Engineer: Which surface of the target does this minibinder cover? The target is a KEOPS complex Pcc1-like subunit from Methanosarcinaceae.

Target: MDSYSETIIETPDALKLYLSVKPELDRLVTDRSSIEMDVKDYQLIMRVTSDDLISMRSTLNTWYRLVKVASEMISLTSSN

Starting binder: NPPPPKATITLPTADGVEGIGEVLVDDNFLADDELLFAQFLFKDAREDKGMTPEEKAEAVETAEEILEPLQ

In silico complex, binder last:
């Protein structure tokens, strides 16, 4: 059973988020799921396709953790 | 402080009705995402006429695993 998920992260720093997590696309390859990313109009778009629910959850958790860390780092470098 | 980014998460269900949730990328982000995912799994297991009993059991088990560390 194939599952599909789409996540749209809206932020002025969408390109920075993308560039921060993009290198992991080559490292976090699995046969059970795939992820594609695009950035446009202050949106980071993440599309995950997975063979099963376990793989979908694992992939989302992995990438959401990376996004959260990147977002925190970007926020720390922003002025008030 | 700048506001946290907003994430809109779409999960297709087995009935073809998309589940859409909005969460903030803040300290609660990972927990809020897992809660949303578990809610969709319980909905599918309860409502999807096309799922086999095995698929329903897997969905319920996955949702329970998600919720266990959040208690």

Analyst: It covers an exposed strand edge and the helix beside it. Every structure and effect here is computed, not measured, with outcomes reflecting how a prediction model rates the interface.

Engineer: Is binding worse or better with Pro69Glu?

Analyst: Better, by prediction, so this candidate becomes the baseline. Proline in the binder's second helix has no stable target contact, whereas glutamate forms a salt bridge with target Arg57. That charge pairing probably explains the gain.

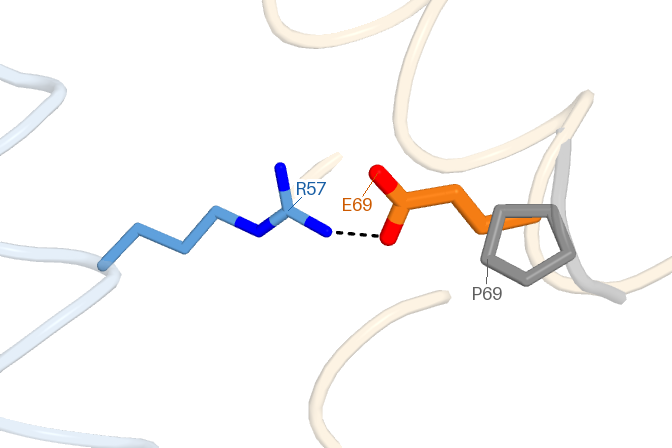
Pro69Glu with target Arg57, showing the old side chain in gray, the new in orange and the target residue in blue. Dashes in these pictures mark polar contacts in a single prediction; the discussion ignores those that don't recur across predictions.

Engineer: Does Asp26Pro/Asp27Asn improve binding, or is it a liability?

Analyst: It's a large predicted liability. In this binder loop, Asp26 grazes target Lys68 and Asp27 sits near the like-charged target Glu72. Removing that repulsion looks attractive, but the candidate cannot be placed reliably. Proline may distort the loop, though neither substitution is isolated.

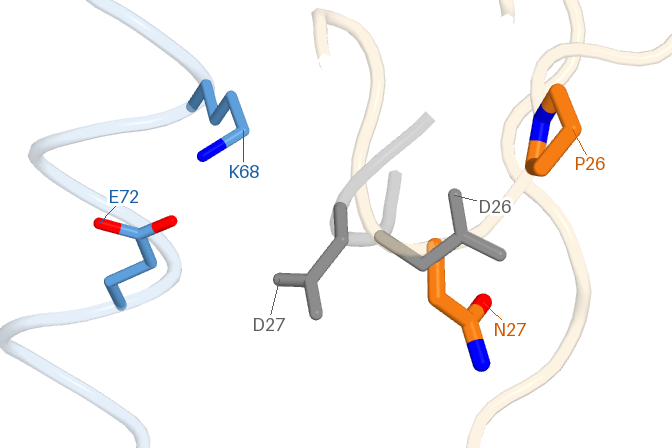
Asp26Pro/Asp27Asn laid onto the baseline's pose, with target Lys68 and Glu72.

Engineer: Does Asp33Trp bring stronger binding than the baseline's?

Analyst: Yes, stronger binding is predicted, and it is kept. Aspartate in the binder's first helix rests against target Tyr64 alone. Tryptophan spans target Arg57, Leu60, Asn61 and Tyr64, and hydrogen-bonds to Asn61. Its broad ring seems to cover this surface better, although binder Phe37 loses target Met56 and Leu60.

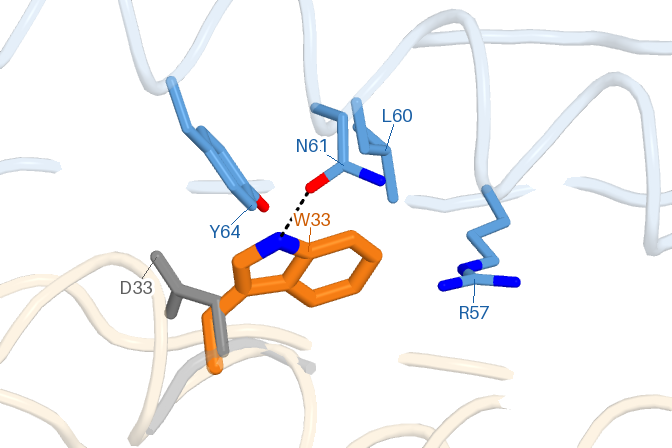
Asp33Trp with target Arg57, Leu60, Asn61 and Tyr64.

Engineer: Should Glu34Arg be considered a downgrade?

Analyst: No, essentially a lateral move in the model, and it isn't kept. This first-helix position loses its salt bridge to target Arg57 and hydrogen bond to target Asn61, which arginine only brushes. Those bonds appear dispensable.

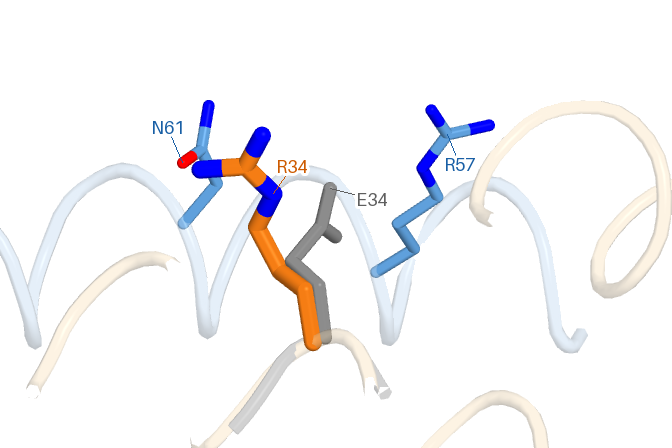
Glu34Arg with target Arg57 and Asn61.

Engineer: Suppose Val25Gln/Glu65Leu were introduced. What would happen to binding?

Analyst: It would be expected to weaken greatly. The binder's loop valine lightly touches target Ile9, Val67, Lys68 and Ser71, while glutamine grazes only Lys68. Second-helix position 65 skims target Arg57 either way. A polar group may suit the partly greasy patch poorly, but either substitution could be responsible.

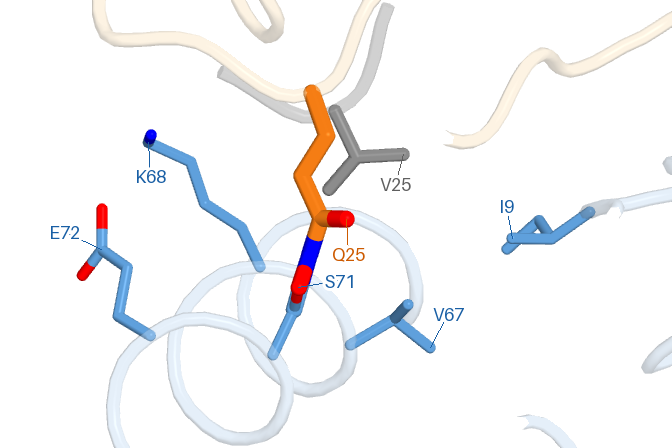
Val25Gln with target Ile9, Val67, Lys68, Ser71 and Glu72.

Engineer: With Phe29Ser, would the binder hold on more firmly?

Analyst: No, far less firmly, the model predicts. The first-helix phenylalanine lies against target Tyr64 and Lys68, and serine keeps no lasting contact. It is probably too small and polar to cover an aromatic ring and lysine's hydrocarbon stem.

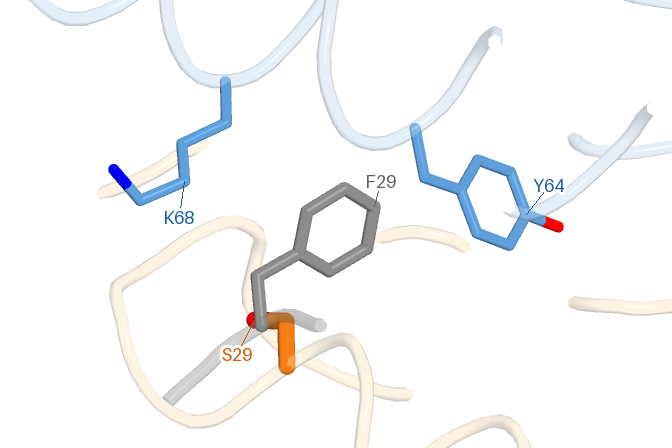
Phe29Ser with target Tyr64 and Lys68.

Engineer: Is binding worse or better with Thr8Ile/Ile9Val?

Analyst: Worse, as computed. In the binder's first strand, position 8 keeps its backbone hydrogen bond to target Ile8 and adds contact with target Glu10. At binder position 9, the shorter valine scarcely reaches target Tyr64, where isoleucine sits snugly. That loss is a plausible but unproven cause.

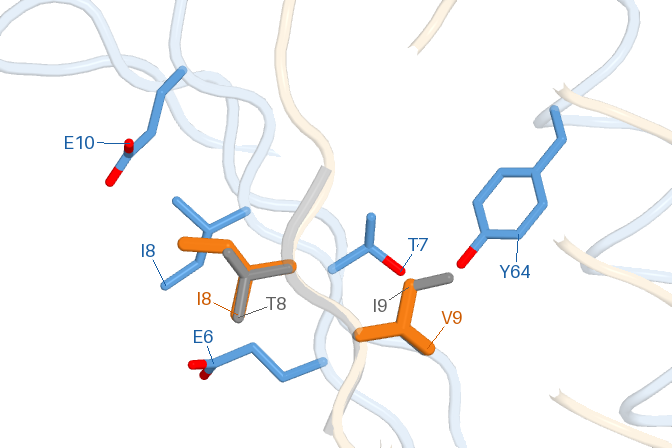
Thr8Ile/Ile9Val with target Glu6, Thr7, Ile8, Glu10 and Tyr64.

Engineer: Does Glu55Lys help binding, or hurt it?

Analyst: Neither; it's predicted to be neutral, so the baseline stands. This second-helix glutamate only grazes target Met1, and lysine finds no steady partner, so the charge reversal probably has little to disturb.

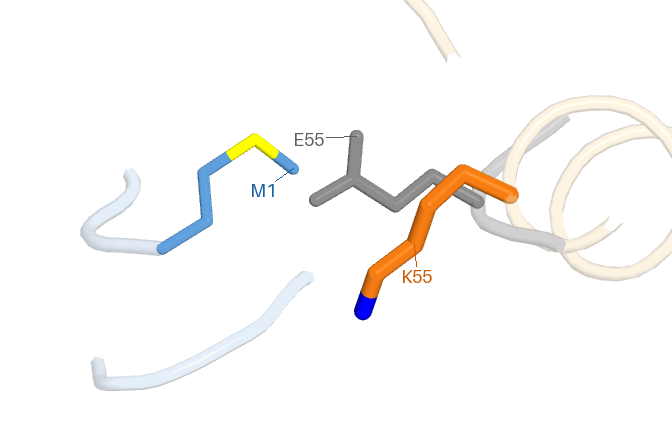
Glu55Lys with target Met1.

Engineer: Does Trp33Leu strengthen binding?

Analyst: No, predicted binding weakens sharply. Leucine retains only target Tyr64, giving up Arg57, Leu60 and Asn61, hydrogen bond included. Binder Ile9 also loses its packing against Tyr64. Since both aspartate and leucine trail tryptophan, greasiness alone seems insufficient here.

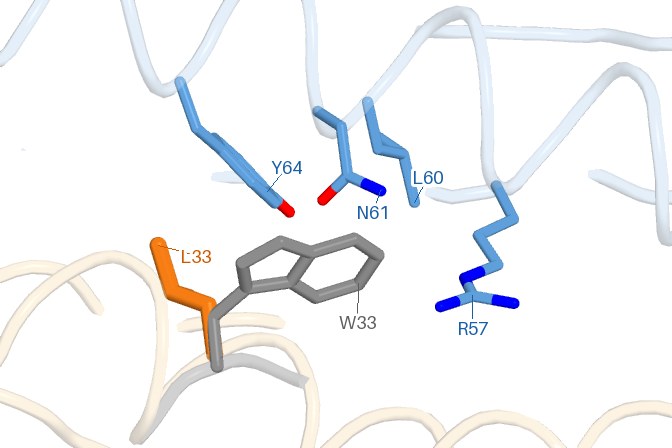
Trp33Leu with target Arg57, Leu60, Asn61 and Tyr64.

Engineer: Would Ala7Val/Phe29Gln count as a downgrade?

Analyst: Yes, a severe predicted downgrade. In the baseline, first-strand Ala7 skims target Thr7, Ile8 and Ile9, while Phe29 covers target Tyr64 and Lys68. The candidate has no trustworthy placement to inspect. Losing the ring would fit the Phe29Ser result, though valine may contribute.

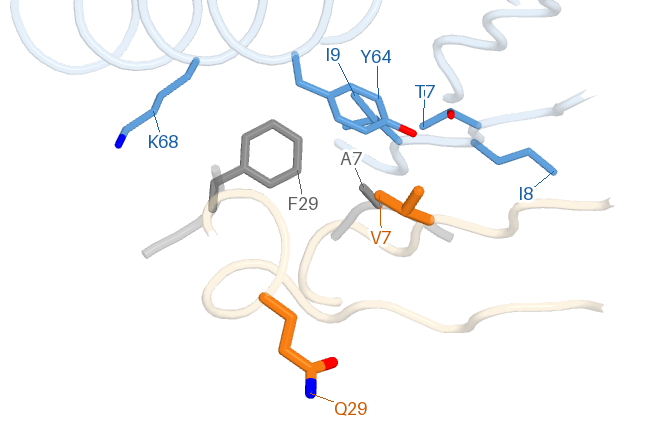
Ala7Val/Phe29Gln with target Thr7, Ile8, Ile9, Tyr64 and Lys68.

Engineer: Suppose the binder carried Pro5Ser. What then?

Analyst: Modelled binding would weaken. Proline, in the loop before the first strand, rests against target Thr11, and serine hydrogen-bonds to it instead. That bond may not repay the loss of proline's packing and rigidity.

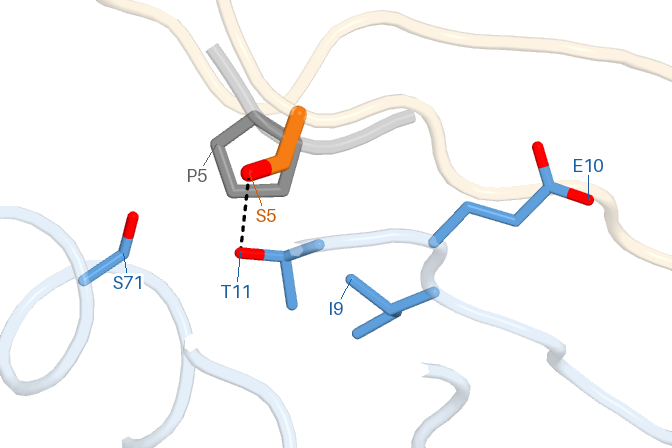
Pro5Ser with target Ile9, Glu10, Thr11 and Ser71.

Engineer: Would Thr8Lys give a firmer hold?

Analyst: No, the predicted hold is about as firm, and threonine stays. Lysine preserves the backbone bond to target Ile8 and adds packing and a salt bridge with target Glu10. The extra contacts bring no evident benefit, perhaps because water competes for those charges.

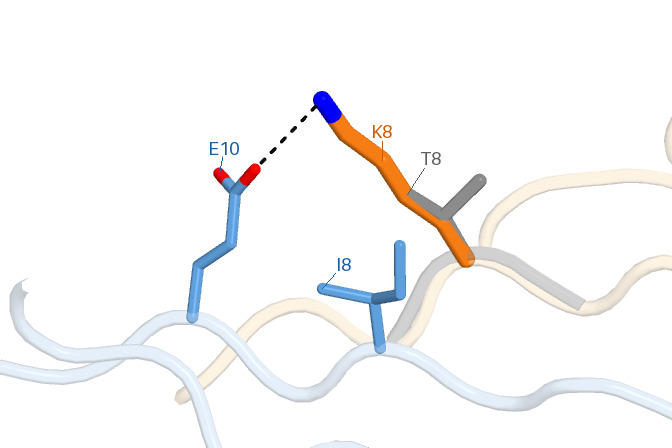
Thr8Lys with target Ile8 and Glu10.

Engineer: Is binding worse or better with Phe37Ile?

Analyst: Neither; the prediction is about unchanged, and phenylalanine stays. This first-helix position keeps target Arg57 but loses target Leu53, which binder Pro12 picks up, possibly compensating.

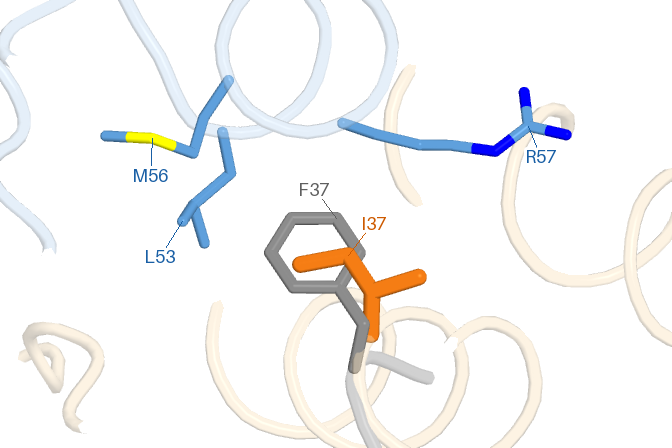
Phe37Ile with target Leu53, Met56 and Arg57.

Engineer: Does Pro12Gln/Glu18Lys improve binding, or is it a liability?

Analyst: It greatly improves predicted binding, and both substitutions enter the baseline. First-strand Pro12 leans on target Tyr4, whereas glutamine makes a backbone-to-backbone hydrogen bond with it. Proline lacks a backbone NH, so replacing it plausibly extends the strand pairing. Second-strand position 18 has no stable target contact either way, but this candidate alone cannot apportion credit.

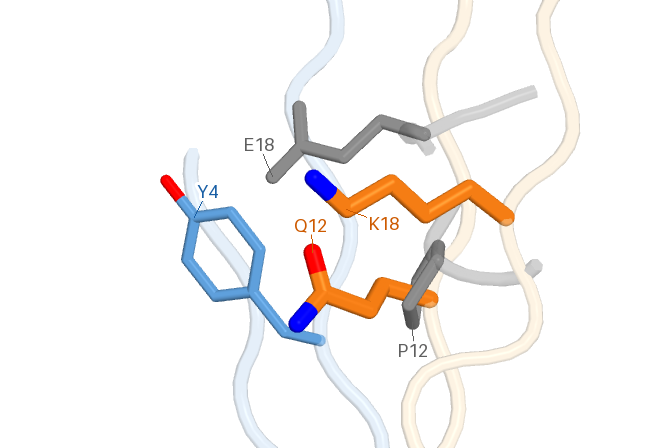
Pro12Gln/Glu18Lys with target Tyr4.

Engineer: Does the reversal, Lys18Glu, bring stronger binding?

Analyst: No, computed binding roughly matches the baseline, which keeps lysine. Neither side chain engages the target, and the gain survives the reversal, pointing to Pro12Gln as its source.

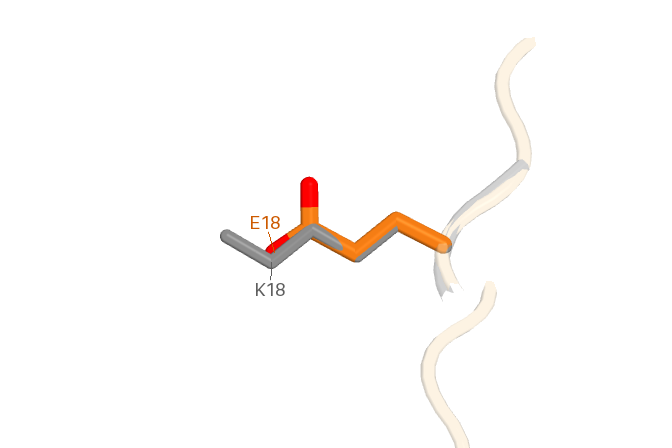
Lys18Glu, with no target residue near enough to draw.

Engineer: Should Leu24Val be considered a downgrade?

Analyst: No, it's predicted to be a sideways step, and leucine stays. Neither residue at this second-strand position has a steady target contact, which probably explains the indifference.

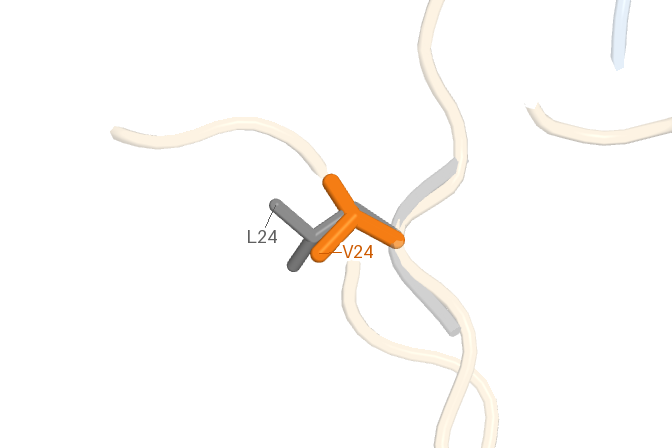
Leu24Val, with no target residue near enough to draw.

Engineer: Which design ranks best overall?

Analyst: The one carrying Pro12Gln/Glu18Lys/Asp33Trp/Pro69Glu. It ranks far above the start, with a confidently predicted interface.

Final binder: NPPPPKATITLQTADGVKGIGEVLVDDNFLADWELLFAQFLFKDAREDKGMTPEEKAEAVETAEEILEELQ

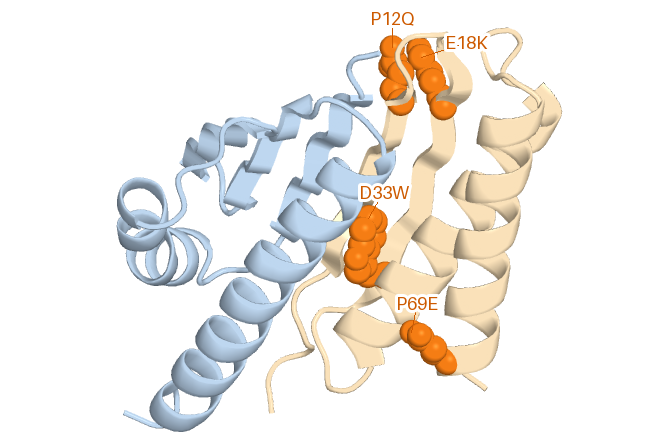
The whole final complex, with the target pale blue, the binder pale orange and side chains differing from the start as orange spheres.

Engineer: What does this target want from a binder?

Analyst: Along its strand edge, the predictions favor continuous backbone pairing: binder Lys6, Thr8, Thr10, Gln12 and Ala14 with target Glu10, Ile8, Glu6, Tyr4 and Asp2, respectively. Binder position 12 appears to need a free backbone NH, while proline outranks serine at loop position 5.

On the target helix, they favor large aromatics around Tyr64: binder Phe29, also covering target Lys68, and binder Trp33, reaching target Leu60 and Asn61. Binder Ile9 and Leu30 add hydrophobic packing there. Glutamate is favored at binder position 69, although its salt bridge to target Arg57 is not evident in the final complex. Charge changes at binder positions 8, 18, 34 and 55 matter little.

The predictions argue against shrinking binder Phe29 or Trp33. More tentatively, since these substitutions come in pairs, they discourage shortening binder Ile9 or altering the binder loop from Val25 to Asp27.